# Side-chain swaps in a nanobody against ribosomal protein eL18

A tyrosine stood out from a helical patch on the target, large ribosomal subunit protein eL18 from Candidatus Micrarchaeota. Near it lay leucine, isoleucine and proline side chains, interspersed with lysines and glutamates.

Target sequence: MKHEKDNQLLRSLIGDLLKTEKPLWIKVAYELSKPRRKRIEVNLSKIDAFANDDETILVPGKVLGSGNVSKKVTVAAFSFSESAKQLISMAGGKAMTIESLRKTNPEGKGVTIIK

Starting nanobody: QVQLQESGGGLVQAGGSLRLSCTTSGRYGSENYISWFRQAPGEEREFVGAIMMSIKVRYYADSVKGRFTISRDNAKNTFYLQMNSLKTEDTAVYYCAAVEIHVIITSTDIYYWGQGTQVTVSS

Predicted structure:
């Protein structure tokens, strides 16, 4: 039941990403197409370690709120834990969906994938 | 790295058919995402179609949908573009292209391109 709804949303997103014909979005579609057991989950500590201030980060999966984030980053992901959203916002950053990022930055310029 | 080589181009009459081949080589991901583009003189490259192997999905530009088909040789790293019901406006250099998707790339949007093969459709 939950898997079926998530699968439908994910298939729709994957299709939209592939239609862009841009390597960034094709890579994101590939990562999202993996079986559930191999889907990406990334903690904020990893984002904080690799990202620069004002950078736009894309996680092709779920962002978890473990650790600290001190950098002001925009993070796009398929989903976020509530603690991840709060911590990103507290550092002055922004959490958003992959589809919202695609619509506002269709070329994927300046976007870094963390997985 | 991914290396690609197209072949099978040539001269064909309108209404005819032609099959292009794209042979891929490389250490990683050379078969994960293969696309075809074409370019007529003085024009920008135009997307023709693509296949994503991980989910075995094919999709095509509206201008070729129903006439062109992408397929793969199971025994080889070779992809095909079958072009049927060809029109004079299909005349172009055709390129296959790949995206390396197994490596985390922190700001790359690079296609790897072949050298191209000429297709000329005469009326």
């Amino acid at each position: 039941m939950k898997h079926e709804k998530d699968n439908q949303l994910l298939r729709s997103l994957i299709g939209d990403l592939l239609k862009t014909e841009k390597p960034l979005w094709i890579k994101v579609a590939y990562e999202l197409s993996k079986p559930r057991r191999k889907r990406i989950e990334v903690n904020l500590s990893k984002i904080d370690a690799f990202a620069n201030d004002d950078e736009t980060i894309l996680v092709p999966g779920k962002v978890l709120g473990s650790g600290n984030v001190s950098k002001k980053v925009t993070v796009a992901a398929f989903s976020f834990s509530e603690s991840a959203k709060q911590l990103i916002s507290m550092a002055g950053g922004k959490a958003m969906t992959i589809e919202s990022l695609r619509k506002t930055n269709p070329e994927g310029k300046g976007v870094t994938i963390i997985k | 790295q991914v290396q690609l080589q197209e072949s099978g181009g040539g001269l064909v009459q309108a209404g005819g058919s032609l099959r292009l081949s794209c042979t891929t080589s490389g250490r990683y991901g050379s078969e994960n995402y293969i696309s075809w583009f074409r370019q007529a003189p003085g024009e920008e490259r135009e997307f023709v179609g693509a296949i994503m192997m991980s989910i075995k999905v094919r999709y095509y530009a509206d201008s070729v949908k129903g006439r062109f088909t992408i397929s793969r040789d199971n025994a080889k790293n070779t992809f095909y573009l079958q072009m049927n019901s060809l029109k004079t406006e299909d005349t172009a250099v055709y390129y296959c292209a790949a995206v390396e998707i197994h490596v985390i790339i922190t700001s790359t949007d690079i296609y790897y391109w072949g050298q191209g093969t000429q297709v000329t459709v005469s009326s």

That tyrosine, target Y30, met both CDR2 and CDR3 of the starting nanobody. Numbering is sequential along each chain, with no antibody scheme, and residues belong to the nanobody unless assigned to the target. Each mutant was compared with the parent, the best design up to that point. Every structure and binding verdict here came from computation, not experiment.

## M52->D

Of the parent and the M52->D mutant, the parent was the better predicted binder. M52 in CDR2 had rested against target L18 and Y30, and the mutant could not be placed reliably. A carboxylate probably cost too much to bury between those side chains.

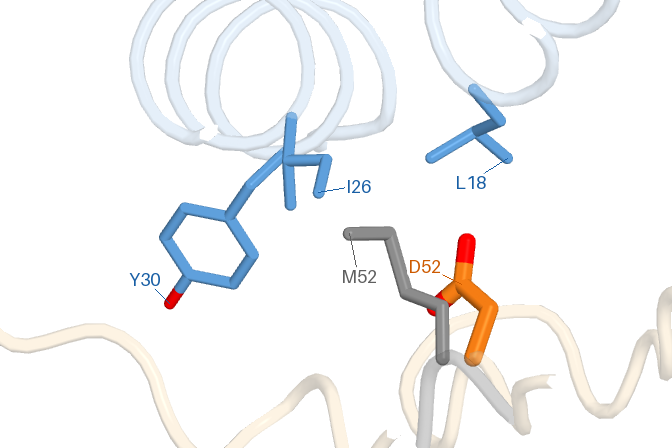
M52->D laid onto the parent's pose, with the old side chain gray, the new one orange and target L18, I26 and Y30 blue. Throughout, dashed lines are the polar contacts of just the one model drawn; the text follows the consensus of the predictions, so the two can differ.

## I101->S

With I101->S applied, predicted binding was reduced. I101 in CDR3 had lain against target K27 and Y30. No dependable pose emerged with serine, presumably too small and polar to cover a lysine stem and an aromatic ring.

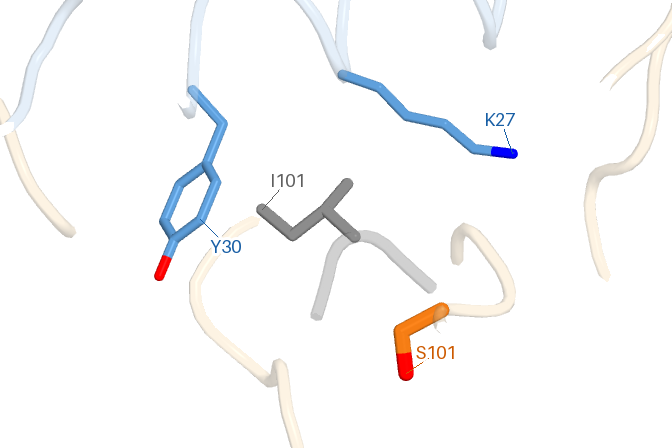
I101->S laid onto the parent's pose, beside target K27 and Y30.

## V99->F

In the V99->F mutant, modelled recognition was poorer. V99 in CDR3 had sat on target P23, and phenylalanine left the docking uncertain, perhaps because there was no room for a ring.

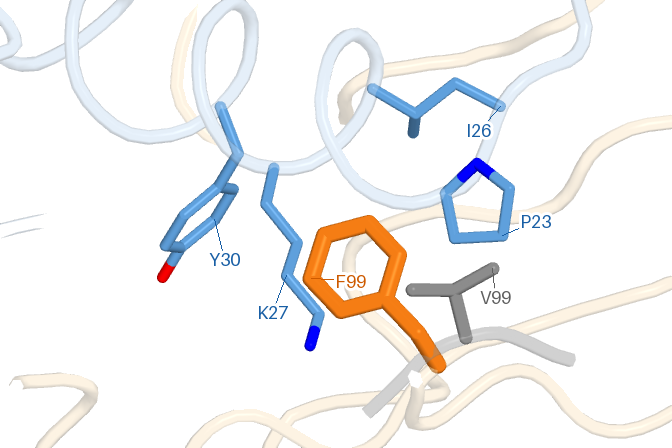
V99->F with target P23, I26, K27 and Y30.

## I55->E/E100->L/I101->P

Between the parent and I55->E/E100->L/I101->P, the prediction favored the parent. I55 in CDR2 had touched target S33, while in CDR3, E100 had grazed target K27 and I101 had covered target K27 and Y30. The mutant had no trustworthy pose, and the three swaps could not be weighed separately.

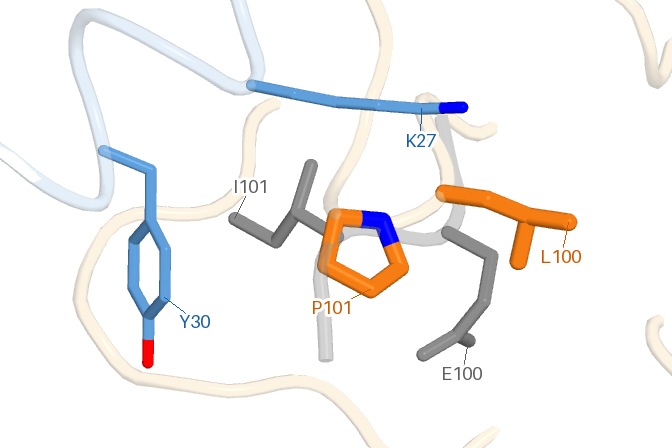
E100->L/I101->P laid onto the parent's pose, near target K27 and Y30.

## Y33->L/M52->D

Applying Y33->L/M52->D lowered predicted binding. Y33 in CDR1 had leaned on target I26, and M52 on target L18 and Y30; the mutant's placement was unresolved. Since D52 had hurt on its own, this said little about leucine.

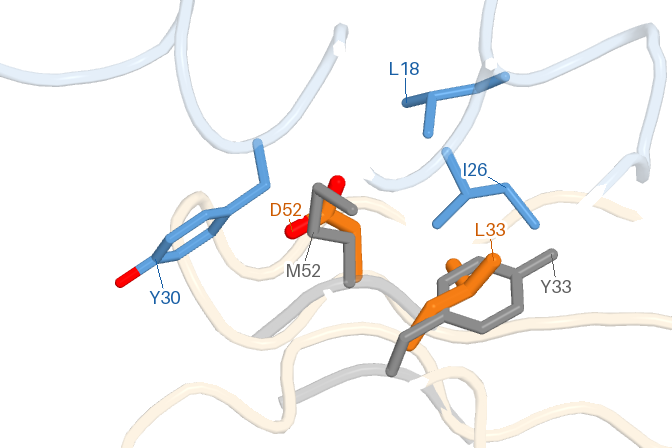
Y33->L/M52->D laid onto the parent's pose, with target L18, I26 and Y30.

## Y33->F

The Y33->F mutant was predicted to recognize the target less well. It kept the ring that had met target I26, yet gave no convincing complex. The hydroxyl apparently mattered, though the contacts did not show why.

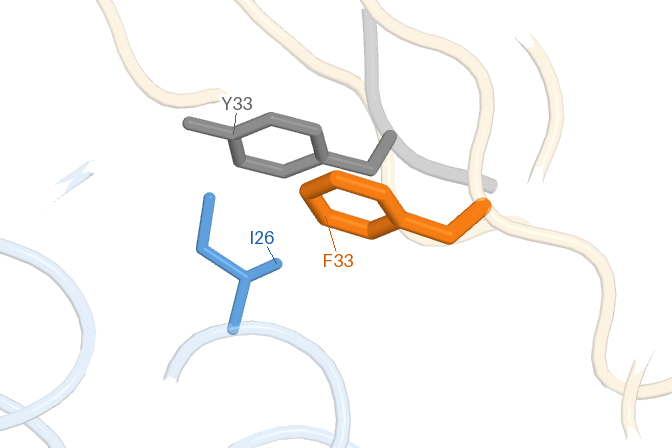
Y33->F beside target I26.

## Y33->L/E100->L

Against Y33->L/E100->L, the parent remained the better computed binder. The swaps removed the ring on target I26 and an acid at the fringe of target K27, leaving no well-defined pose. Either could have been responsible.

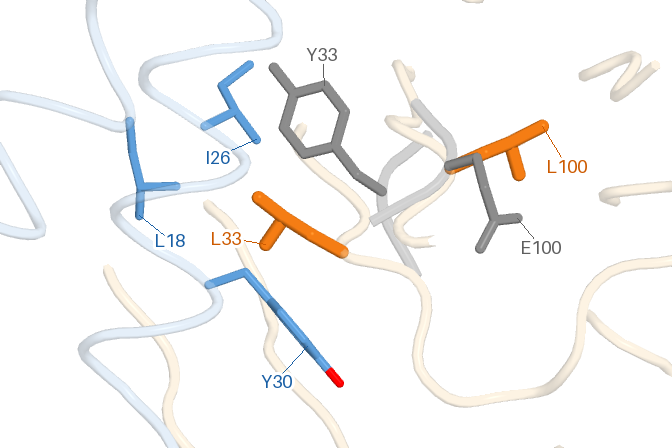
Y33->L/E100->L with target L18, I26 and Y30.

## H102->L/D109->V

With H102->L/D109->V, binding was expected to weaken. In CDR3, H102 had contacted target Y30 and D109 target P23. Making both hydrophobic gave no reliable model, so the cause stayed open.

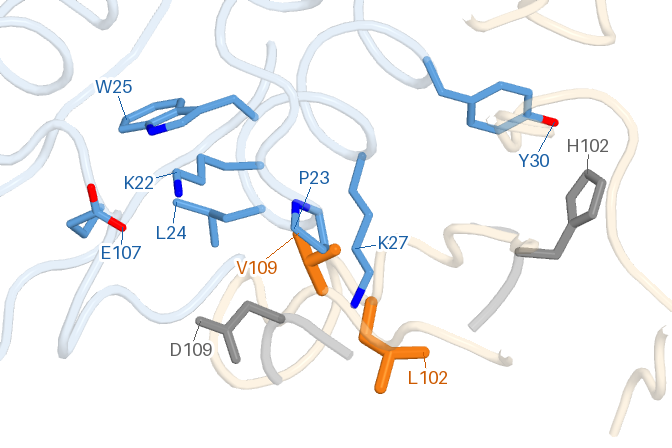
H102->L/D109->V laid onto the parent's pose, with target residues including P23, K27 and Y30.

## Y111->M

In the Y111->M mutant, predicted recognition was far better, and it became the parent. Y111 in CDR3 had touched target P23 and hydrogen-bonded to the backbone of target E21. Methionine gave up that bond and settled against target E21, P23 and I26.

The nanobody also shifted. In the framework, F37 reached target E21, R45 formed a salt bridge with it, and F47 moved from there to target L18, while CDR3's H102 left target Y30. The slimmer, flexible side chain probably let the framework seat more closely.

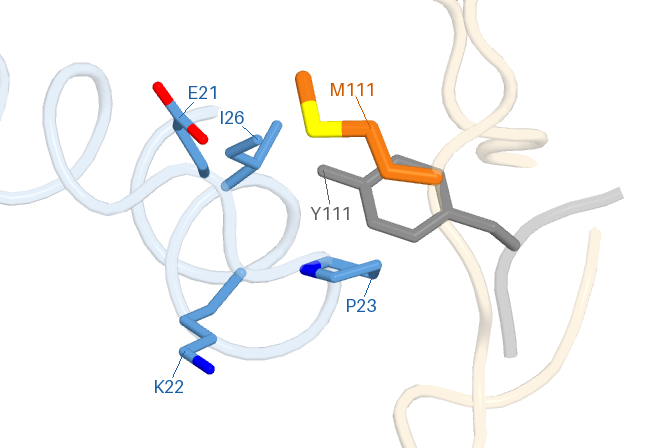
Y111->M with target E21, K22, P23 and I26.

## M52->D on the M111 parent

Of the new parent and its M52->D mutant, the parent was by far the better predicted binder. M52 now lay among target L18, A29, Y30 and S33, and aspartate again left no credible pose. This largely nonpolar hollow seemed a poor place for a short, charged side chain.

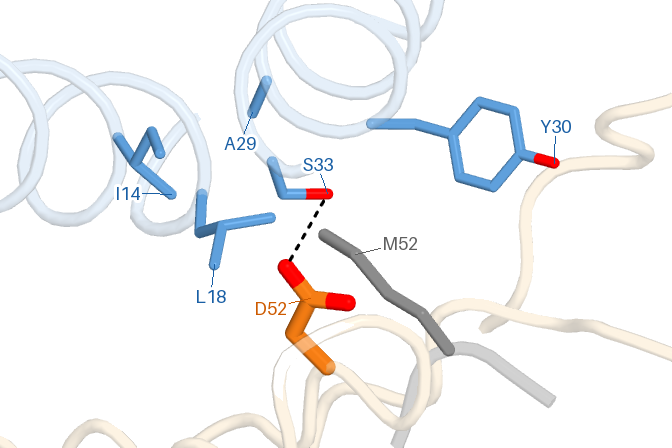
M52->D with target I14, L18, A29, Y30 and S33.

## S54->E/V103->G

With S54->E/V103->G applied, predicted binding was enhanced, and both swaps were carried forward. E54 in CDR2 kept serine's hydrogen bond to target Y30. In CDR3, G103 just brushed target K115, where valine had had no consistent partner. I101 gained contact with target K27, and M52 lost target A29. Glutamate may have suited the lysine-rich surroundings, or glycine may have relaxed the loop, but neither was tested alone.

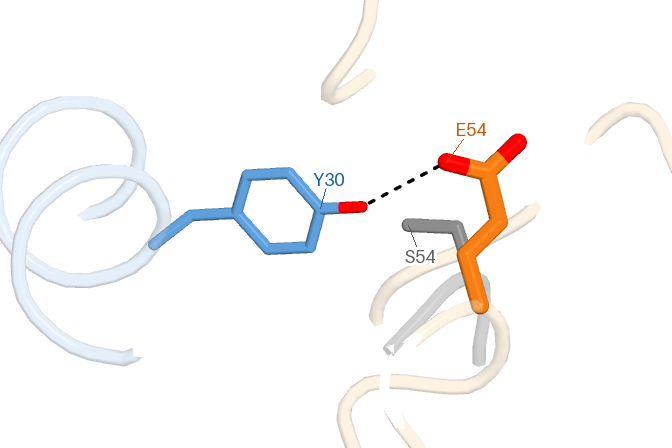
S54->E beside target Y30.

## I110->E

In the I110->E mutant, modelled recognition was intact but no better, so the parent stayed. Both side chains at this CDR3 position only skimmed target P23, which probably explained the tolerance for a charge.

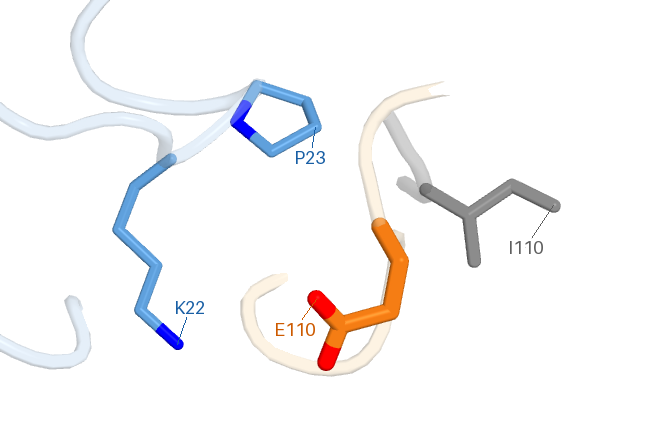
I110->E near target K22 and P23.

## I105->F

Of the parent and I105->F, neither was clearly the better predicted binder, and isoleucine stayed. I105 in CDR3 had touched target L24, K27 and I113, whereas phenylalanine touched target P23 and L24. It looked like an even trade of nonpolar contacts.

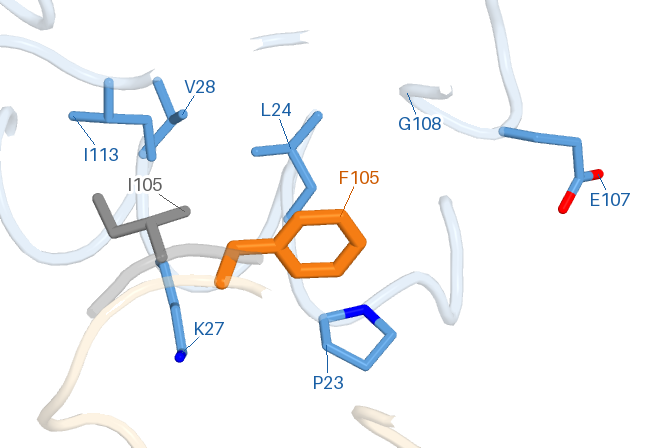
I105->F with target residues including P23, L24, K27 and I113.

## Y33->F/I101->V

With Y33->F/I101->V, computed binding fell. F33 kept tyrosine's contacts with target L18 and I26, but V101 held only target Y30, losing target I26 and K27. Y59 in CDR2 also lost its hydrogen bond and packing with target S33. Valine's shorter reach was a plausible cause, although Y33->F had already been harmful alone.

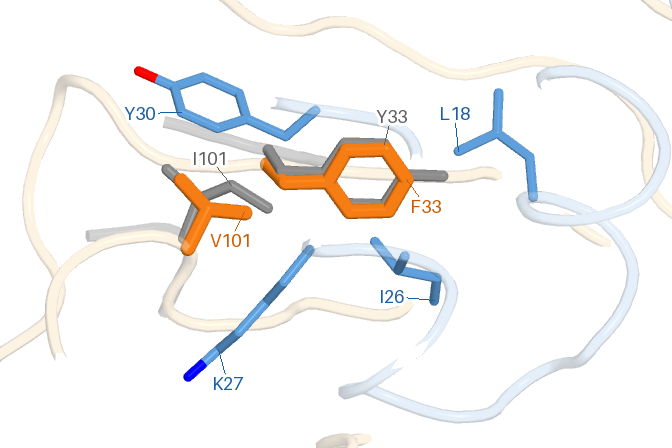
Y33->F/I101->V with target L18, I26, K27 and Y30.

## D109->G

The D109->G mutant was predicted to recognize the target about as well as the parent, which was retained. Glycine lost a salt bridge to target K27 and most of the contact with target P23. The bridge was evidently worth little, as is common for ion pairs that compete with water.

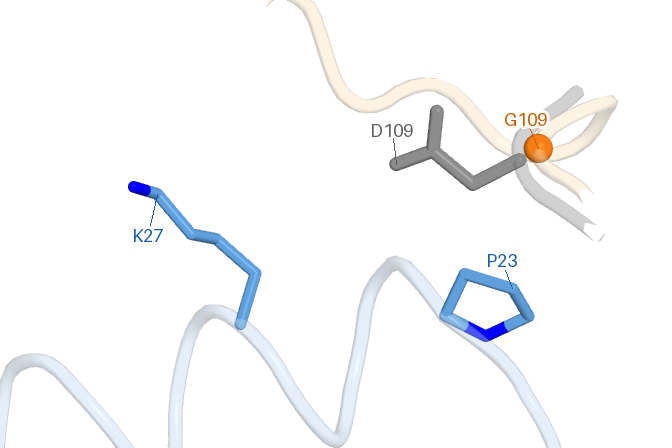
D109->G with target P23 and K27.

## E100->D/I104->L/S107->D

Between the parent and E100->D/I104->L/S107->D, the mutant was the better predicted binder, and all three CDR3 swaps were kept. E100 and I104 had each made a backbone hydrogen bond with target K27; their replacements had no lasting target contact. D107 kept serine's contact with target G108, reached target K109 and added a backbone hydrogen bond with target K22. An acid near those lysines may have helped, but its share could not be isolated.

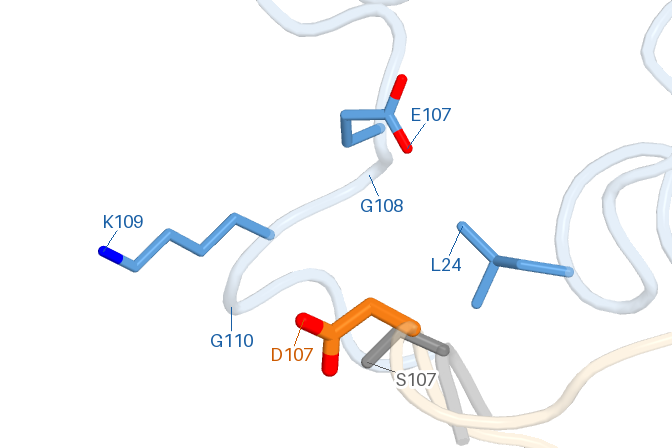
S107->D with target L24, E107, G108, K109 and G110.

## I101->P

In the I101->P mutant, predicted recognition was far poorer. I101 had spanned target I26, K27 and Y30, with a backbone hydrogen bond to that lysine, and proline kept only the tyrosine contact. The nanobody shifted, Y59 came off target S33, and V99 left target P23. Proline's short, constrained ring probably disturbed both the packing and the loop's backbone.

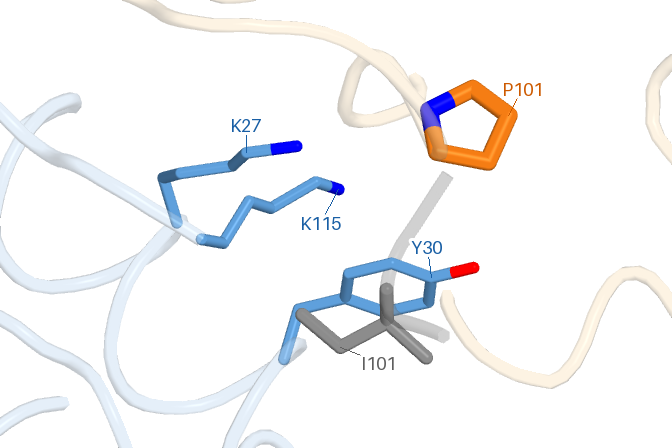
I101->P with the parent laid onto the new pose, near target K27, Y30 and K115.

## I101->L

With I101->L applied, predicted binding was maintained, and the parent stayed. Leucine preserved the contacts with target I26, K27 and Y30 and the backbone hydrogen bond. Elsewhere, M52 regained target A29, while V99 lost target I26 and M111 lost target E21. Set beside serine, valine and proline, this suggested that aliphatic bulk mattered more than the branching pattern.

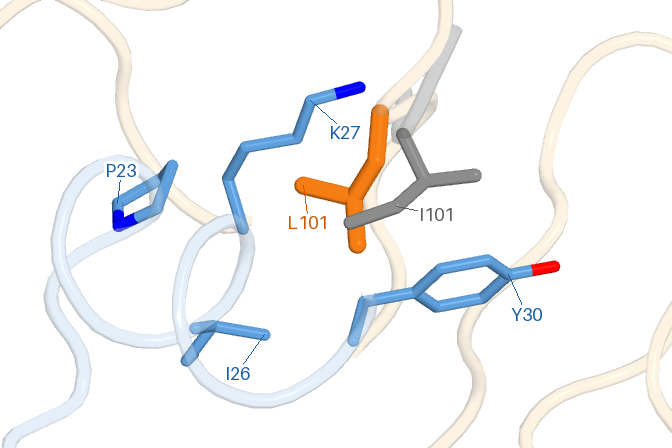
I101->L with target P23, I26, K27 and Y30.

## The best design and what eL18 favored

The best design carried S54->E/E100->D/V103->G/I104->L/S107->D/Y111->M. It was predicted to bind far better than the start, with a confidently modelled interface.

Final nanobody: QVQLQESGGGLVQAGGSLRLSCTTSGRYGSENYISWFRQAPGEEREFVGAIMMEIKVRYYADSVKGRFTISRDNAKNTFYLQMNSLKTEDTAVYYCAAVDIHGLITDTDIMYWGQGTQVTVSS

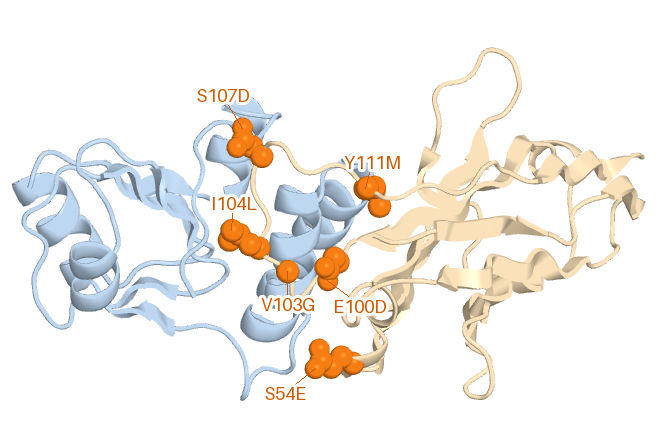
The whole final complex, with the target pale blue, the nanobody pale orange and side chains that differ from the start as orange spheres.

The predictions favored a largely nonpolar cover over target L18, P23, I26 and Y30. That meant tyrosine at nanobody position 33, methionine at 52, a compact valine at 99, isoleucine or leucine at 101 and, most clearly, methionine rather than tyrosine at 111. Polar contacts bordered this core: R45 with target E21, E54 with target Y30, Y59 with target S33 and D107 with target K22. None of those was tested by a single swap.

Positions 105, 109 and 110 tolerated the substitutions tried. The changes to avoid, by these predictions, lay in the core: aspartate at 52, loss of the tyrosine at 33, a bulky ring at 99 (tried only in the starting design), and a small side chain or proline at 101.